The target is a cAMP-binding protein from Rhodospirillales.

Target sequence: MSATGVLERKMYQDGDRIFREGDEGLFAYLVQSGSVEIYREATEQVISTVGAGGIFGEMALIDGKPRAASARSAGGCTVVVINRANFQHRMKKSDPFVQGLLKILAETIRRSST

Starting binder sequence: EYVFFSLFGDTEDLLFLFENLTSEEEAFGAILFIIGVSLYDRIVSNGEAEDLSEEELEAFEDYLDDKYDYFAGYLDQ

Computed backbone of the complex, before any changes:
Amino acid sequence: MSATGVLERKMYQDGDRIFREGDEGLFAYLVQSGSVEIYREATEQVISTVGAGGIFGEMALIDGKPRAASARSAGGCTVVVINRANFQHRMKKSDPFVQGLLKILAETIRRSST
Amino acid sequence: EYVFFSLFGDTEDLLFLFENLTSEEEAFGAILFIIGVSLYDRIVSNGEAEDLSEEELEAFEDYLDDKYDYFAGYLDQ
């Protein structure tokens, strides 16, 4: 059994960009502490703020499409990093009903965000 | 009214959950659940629930309710 206590963590300083809208998404992030802003790259309009316990960048794990928005640390943060390749490997073994549901939800969100 | 994401709003709760899961399958399941809650919250908060069928929305809410109860047992609440 793999040790679940060995989770990769990254720390970001205030204002650090975590990813850019349009980029390929190789990771998702779970906020352990601090805050992250999700924003439109072109206008810098903040769409939402993700605090501790929240997740961001997750849609690329589900559908493999480019980042729907940019993300940056707001005041500093520590995140748990979720690798897309590892996630997708395990997703193939998960309940097909759940896989379909998540894909529908992600598609709905992307359609509304454009 | 009680939001699922409040279960994971405390850094200690997240660490405790992952430290008490017994397998990579459970850890993956927890991550999948957290992703589901995030997507659901965004759809509801953005007023996009009407873009889903009533059956799809109910199915997802039932799934989230079932998983919430399962994982809440690990958080010692």

All structures and effects on binding described here are computed predictions, not laboratory measurements.

## Trial 1

How is the thermodynamic favourability of binding affected by the binder substitutions F28E+D51K+E56N?

Prediction: It goes down. In the starting binder, F28 on helix 3 lies against target F87, R90, M91 and S94, while D51 and E56 only graze the target. Replacing a ring with a charge beside nonpolar residues is plausibly costly, but the model cannot place this variant reliably, so its contacts are unknown. The starting design remains the running best.

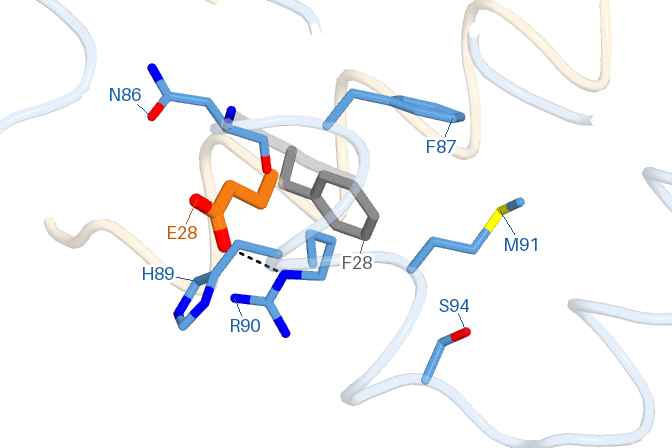
F28E near target F87, R90, M91 and S94, with the old side chain gray, the new one orange and target residues blue. These views use one predicted model apiece and draw its polar contacts as dashes; a bond that most other predictions lack is treated as absent in the text.

## Trial 2

In which direction does T11K+E19D+E48L shift affinity for the target?

Prediction: Upward, by a large margin. On binder helix 4, L48 trades a hydrogen bond to target S112 for contact with target T108, I109 and S112, probably covering more nonpolar surface. On helix 2, K11 gives up a hydrogen bond to the backbone of target Q32 and rests against target A52 and G53, while D19 stays peripheral. No substitution can be credited alone, and all three enter the running best.

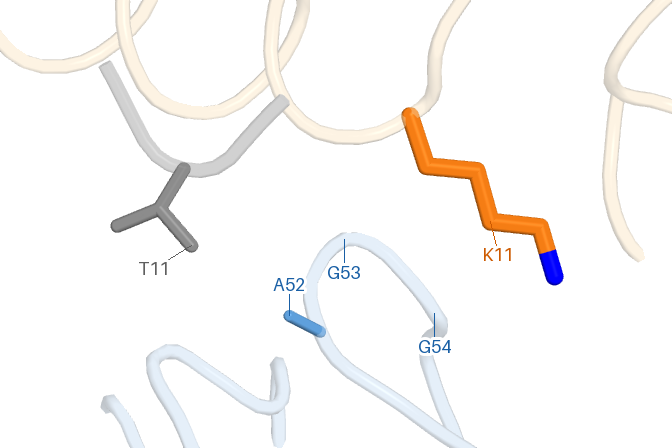
T11K near target A52 and G53, with the old binder laid onto the new pose.

## Trial 3

Hypothetically, would F4Y+L15H+L48S make this binder worse at binding the target or better?

Prediction: Worse. Binder L15 lies against target Q32, A52 and G53, whereas H15 keeps only a hydrogen bond to Q32. Likewise, S48 hydrogen-bonds to target S112 but leaves target T108 and I109. Y4 newly reaches target G53. The polar bonds may not repay the packing lost with the two leucines, and the running best stands.

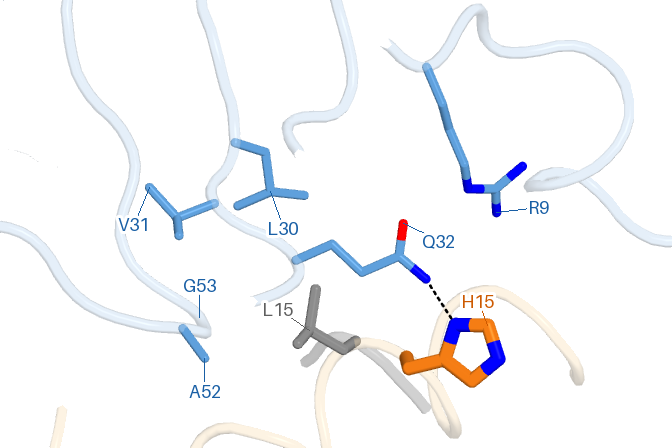
L15H near target Q32, A52 and G53.

## Trial 4

Does L15Q+L32F+I35M bring about stronger binding than that of the running best?

Prediction: No, binding weakens greatly. Binder Q15 only brushes target Q32. On helix 3, F32 exchanges target L102 for R90, and M35 loses target I62. Binder F28, I31 and I34 each lose a nonpolar partner too, suggesting that the bulkier or longer side chains unsettle this helix. The set is dropped.

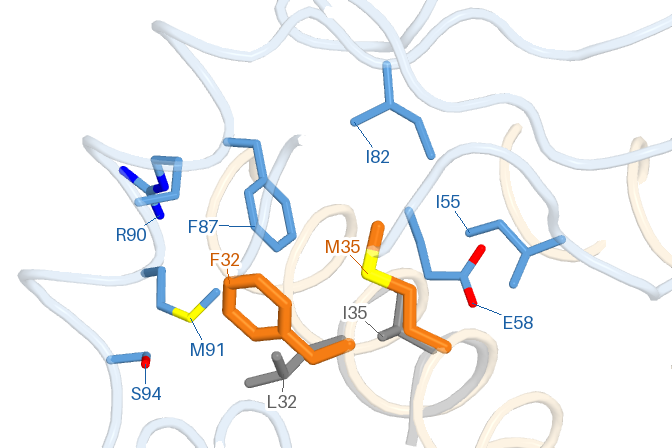
L32F+I35M near target I55, E58, F87, R90 and M91.

## Trial 5

Consider F28L. Does it raise, lower or preserve binding to the target?

Prediction: It lowers it. The binder's phenylalanine touches target F87, R90 and M91, but leucine reaches only R90. Binder S38 also loses its hydrogen bond to target E58. Being hydrophobic seems insufficient here, and the ring's breadth probably matters. F28 stays.

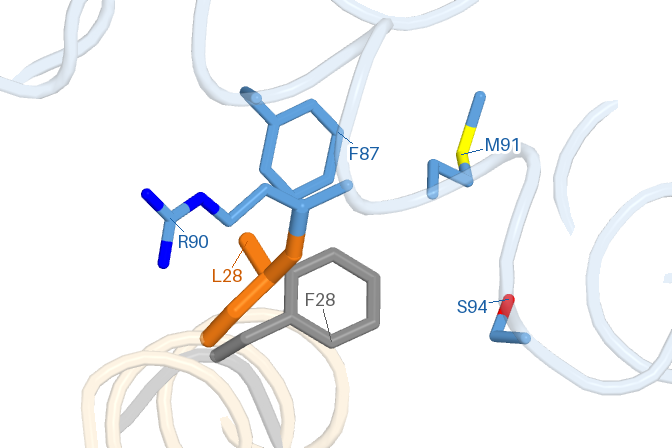
F28L near target F87, R90 and M91.

## Trial 6

Could K11Y+E25M+L39M give the binder a tighter hold on the target?

Prediction: No, a looser hold. Binder Y11 moves from target A52 and G53 to L30, Q32 and V80, and M25 makes no lasting contact. On helix 3, M39 leaves target E58 and adds L102 and A106, while binder L15, L48 and A59 each lose a partner. These mixed changes reveal no clear cause, and none is kept.

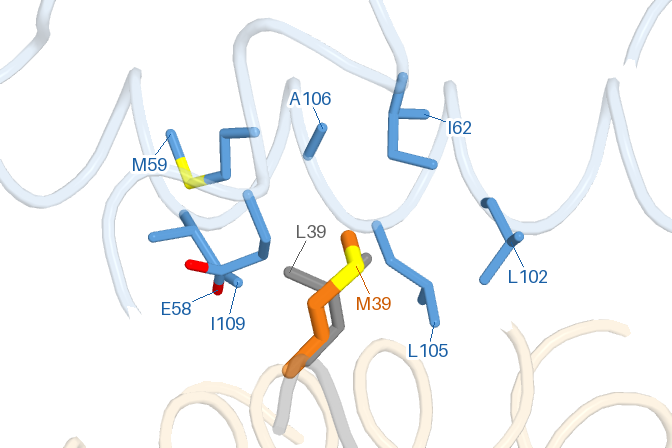
L39M near target E58, L102, L105, A106 and I109.

## Trial 7

How is the thermodynamic favourability of binding affected by K11E+D19V+L32T?

Prediction: It is essentially unaffected. Binder E11 and V19 have no lasting contacts, and the smaller T32 only skims target F87, M91 and L102, which leucine touches firmly. New contacts from the binder's N-terminus, including a salt bridge from E1 to target R9, may compensate. The running best is unchanged.

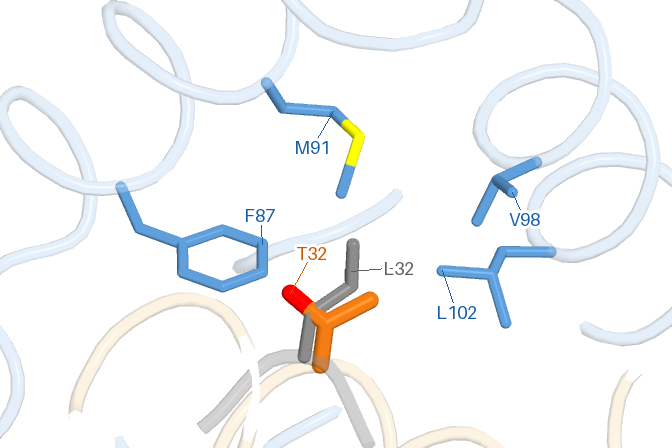
L32T near target F87, M91, V98 and L102.

## Trial 8

In which direction does F28E+I35V+G36A shift affinity for the target?

Prediction: Sharply downward. Binder E28 forms a salt bridge with target R90 but abandons F87 and M91. V35 loses target I55, and A36, like the glycine, hardly reaches target L102. As with F28L, losing the ring's packing is a likely contributor, though its share is not isolated. The set is discarded.

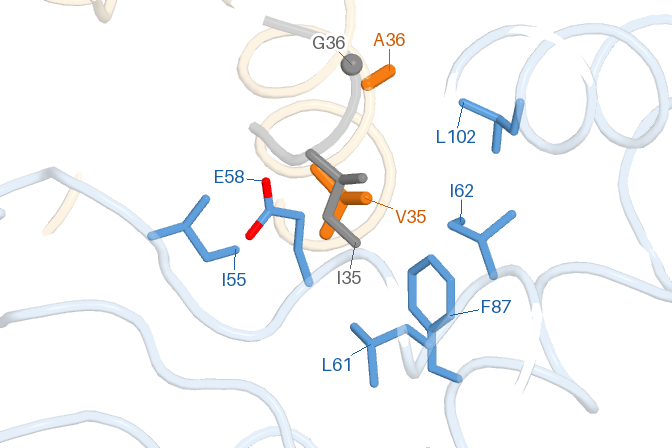
I35V+G36A near target I55, E58, I62, F87 and L102.

## Trial 9

Hypothetically, would L52V+E56N+Y74F make this binder worse at binding the target or better?

Prediction: Better. On binder helix 4, V52 keeps target L105 and adds T108. On helix 5, N56 shifts from target I104 to L101, and a neutral amide may suit these nonpolar neighbours better than a charge. Position 74 makes no lasting contact with either ring. All three join the running best, their separate contributions unknown.

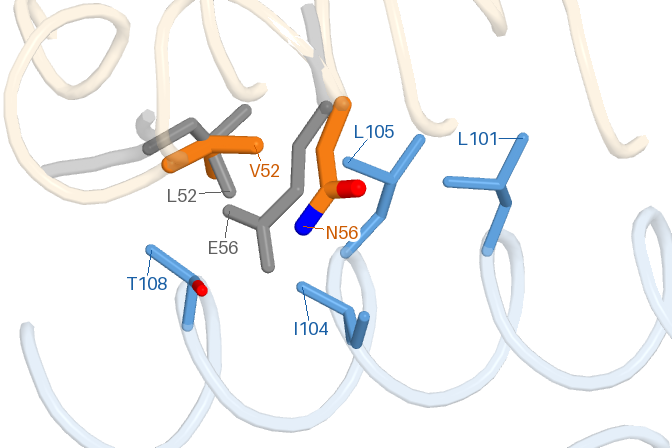
L52V+E56N near target L101, I104, L105 and T108.

## Trial 10

Does E24D+F28E+I34V bring about stronger binding than that of the running best?

Prediction: No, binding weakens. All three sit on binder helix 3. The shorter D24 loses the salt bridge to target R90, E28 again gives up target F87 and M91, and V34 keeps target I55 but loses L30. Each side chain reaches less of the target, so any could contribute. None is carried forward.

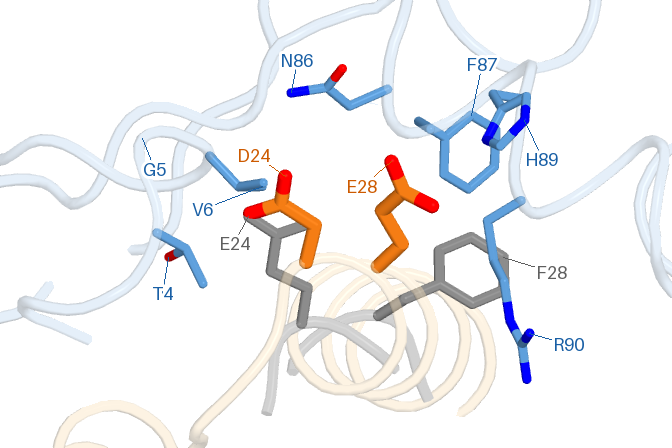
E24D+F28E near target V6, F87 and R90.

## Trial 11

Consider F60L. Does it raise, lower or preserve binding to the target?

Prediction: It roughly preserves it. Binder F60 on helix 5 spans target L101, L102 and L105, while leucine reaches only L105. Binder L39 picks up target L102, which may offset the loss. The running best keeps F60.

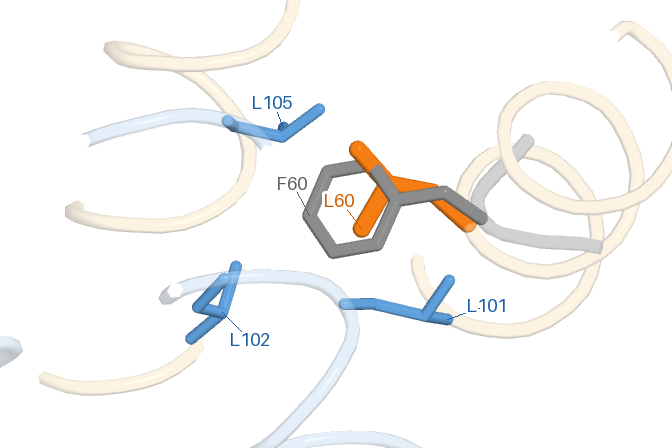
F60L near target L101, L102 and L105.

## Trial 12

Could I35A give the binder a tighter hold on the target?

Prediction: Yes, a tighter hold. The binder's alanine still touches target I55, E58 and F87, losing only I62. Elsewhere, binder F18 gains target V80 and the backbone of binder D19 hydrogen-bonds to target S2. Binder F28 trades target F87 for N86, and binder E24 loses its salt bridge. A small side chain may let helix 3 settle more comfortably. I35A enters the running best.

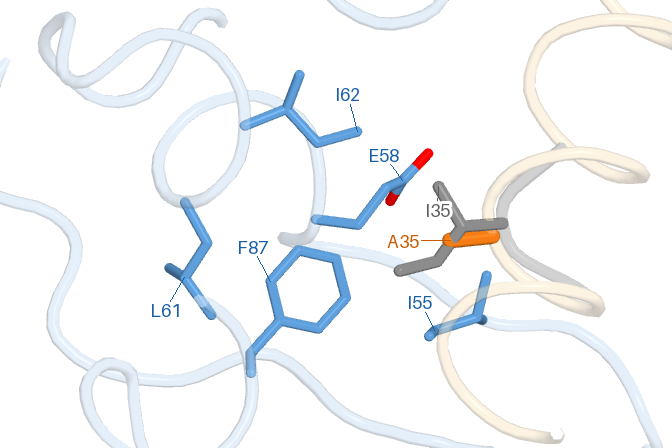
I35A near target I55, E58, I62 and F87.

## Trial 13

How is the thermodynamic favourability of binding affected by Y63F?

Prediction: It goes down. Either ring on binder helix 5 rests against target V98. Elsewhere, binder L15 loses target L30 and binder F28 gains target L7. The contacts do not explain why removing the hydroxyl matters. Y63 stays.

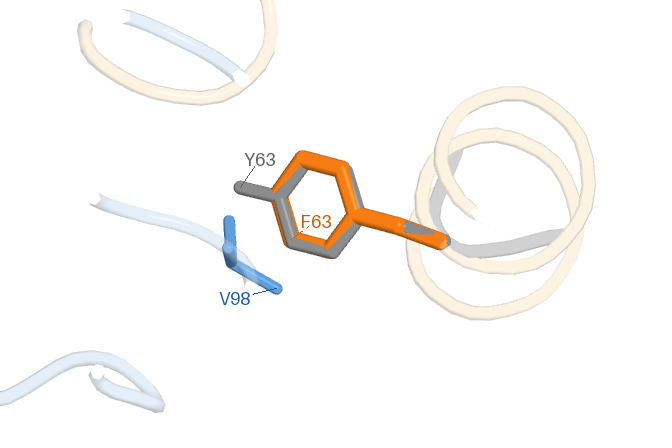
Y63F beside target V98.

## Trial 14

In which direction does S6K+L32I+A35V shift affinity for the target?

Prediction: Downward. Binder position 6 remains without lasting contact, and I32 keeps target F87 and M91 but loses R90. V35 gains target I62 and loses I55, while binder L39 loses target I62. The result fits a preference for little bulk at binder position 35, although valine is not tested alone. The running best stands.

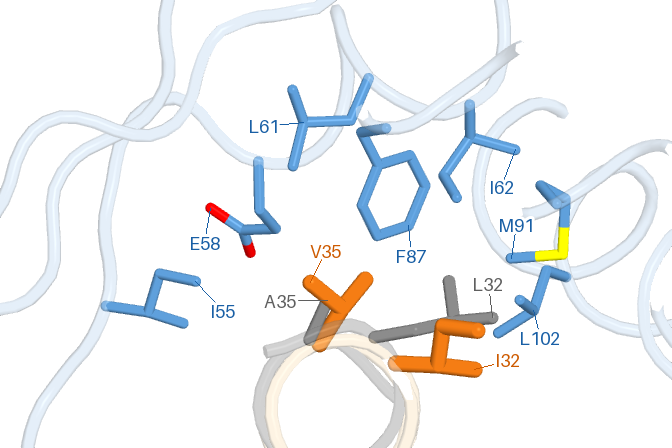
L32I+A35V near target I55, E58, I62, F87 and M91.

## Trial 15

Hypothetically, would R42K make this binder worse at binding the target or better?

Prediction: Neither better nor worse. On binder helix 3, lysine reproduces arginine's salt bridge to target E58 and its contact with target I109. A positive charge on a long side chain seems sufficient. R42 is retained.

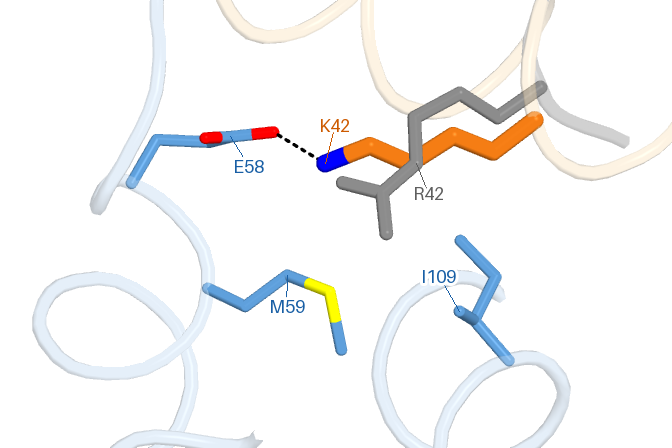
R42K near target E58 and I109.

## Trial 16

Does D51K bring about stronger binding than that of the running best?

Prediction: No, binding roughly matches it. Binder D51 on helix 4 only grazes target T108 and R111, and lysine grazes just T108. This position is probably too peripheral for its charge to matter. With E56N already in the running best, that leaves F28E the likeliest cause of the first trial's decline. D51 stays.

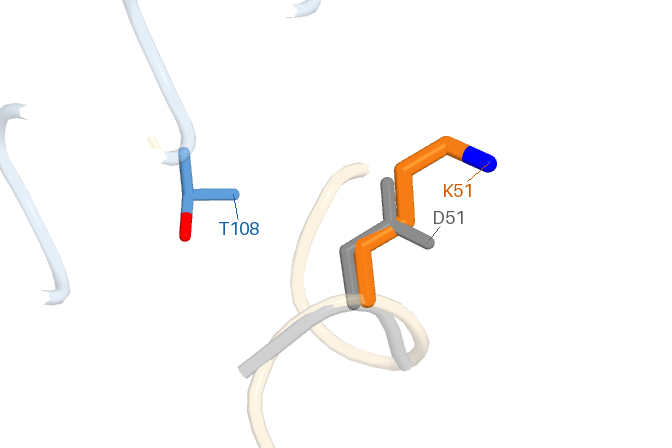
D51K beside target T108.

## Trial 17

Consider F60L, now alongside A35. Does it raise, lower or preserve binding to the target?

Prediction: It lowers it. Binder L60 again keeps only target L105, giving up L101 and L102, and binder L39 again picks up target L102. These contacts do not explain the difference from trial 11, but they show that tolerance in one design need not carry over to another. F60 stays.

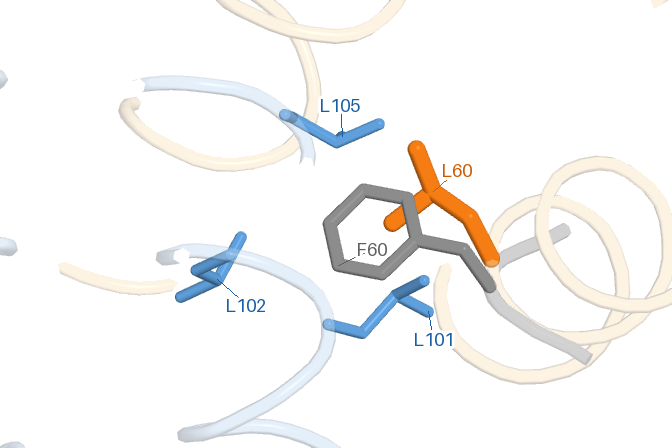
F60L near target L101, L102 and L105.

## What the predictions favor

The overall best is the design from trial 12, carrying T11K+E19D+I35A+E48L+L52V+E56N+Y74F. Its modelled interface is confident, and it is predicted to bind far better than the starting design.

Final binder sequence: EYVFFSLFGDKEDLLFLFDNLTSEEEAFGAILFIAGVSLYDRIVSNGLAEDVSEENLEAFEDYLDDKYDYFAGFLDQ

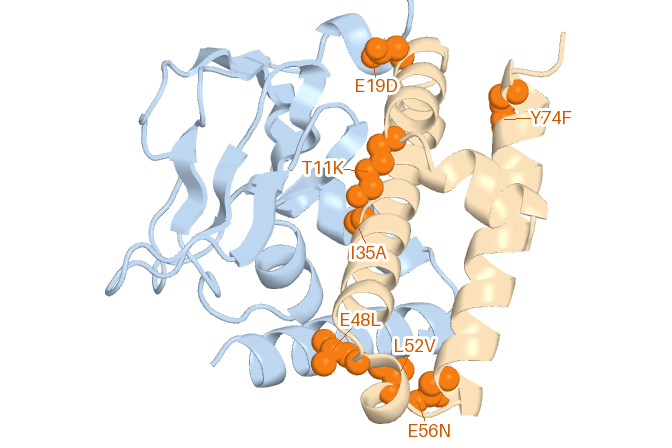
The final complex, with the target pale blue, the binder pale orange and side chains that differ from the start as orange spheres.

The predictions favor a largely nonpolar interface centred on binder helix 3. Position 28 suits an aromatic ring near target R90, with binder I31 and L32 covering target F87. Position 35 does best with alanine facing target I55, E58 and F87, and position 42 suits arginine or lysine opposite target E58.

Binder L39, I43, L48, V52 and F60 supply hydrophobic cover for the target helix running from L101 to S112, while tyrosine is preferred to phenylalanine at binder position 63, beside target V98. On binder helix 2, L15 and F18 cover the area around target L30. Support for leucine at 15 and 48 and valine at 52 comes only from combined substitutions.

The predictions argue against glutamate or leucine at binder position 28, larger side chains at 35, and trading the leucines at 15 and 48 for polar residues. Shrinking F60 brings no predicted gain and can cost affinity.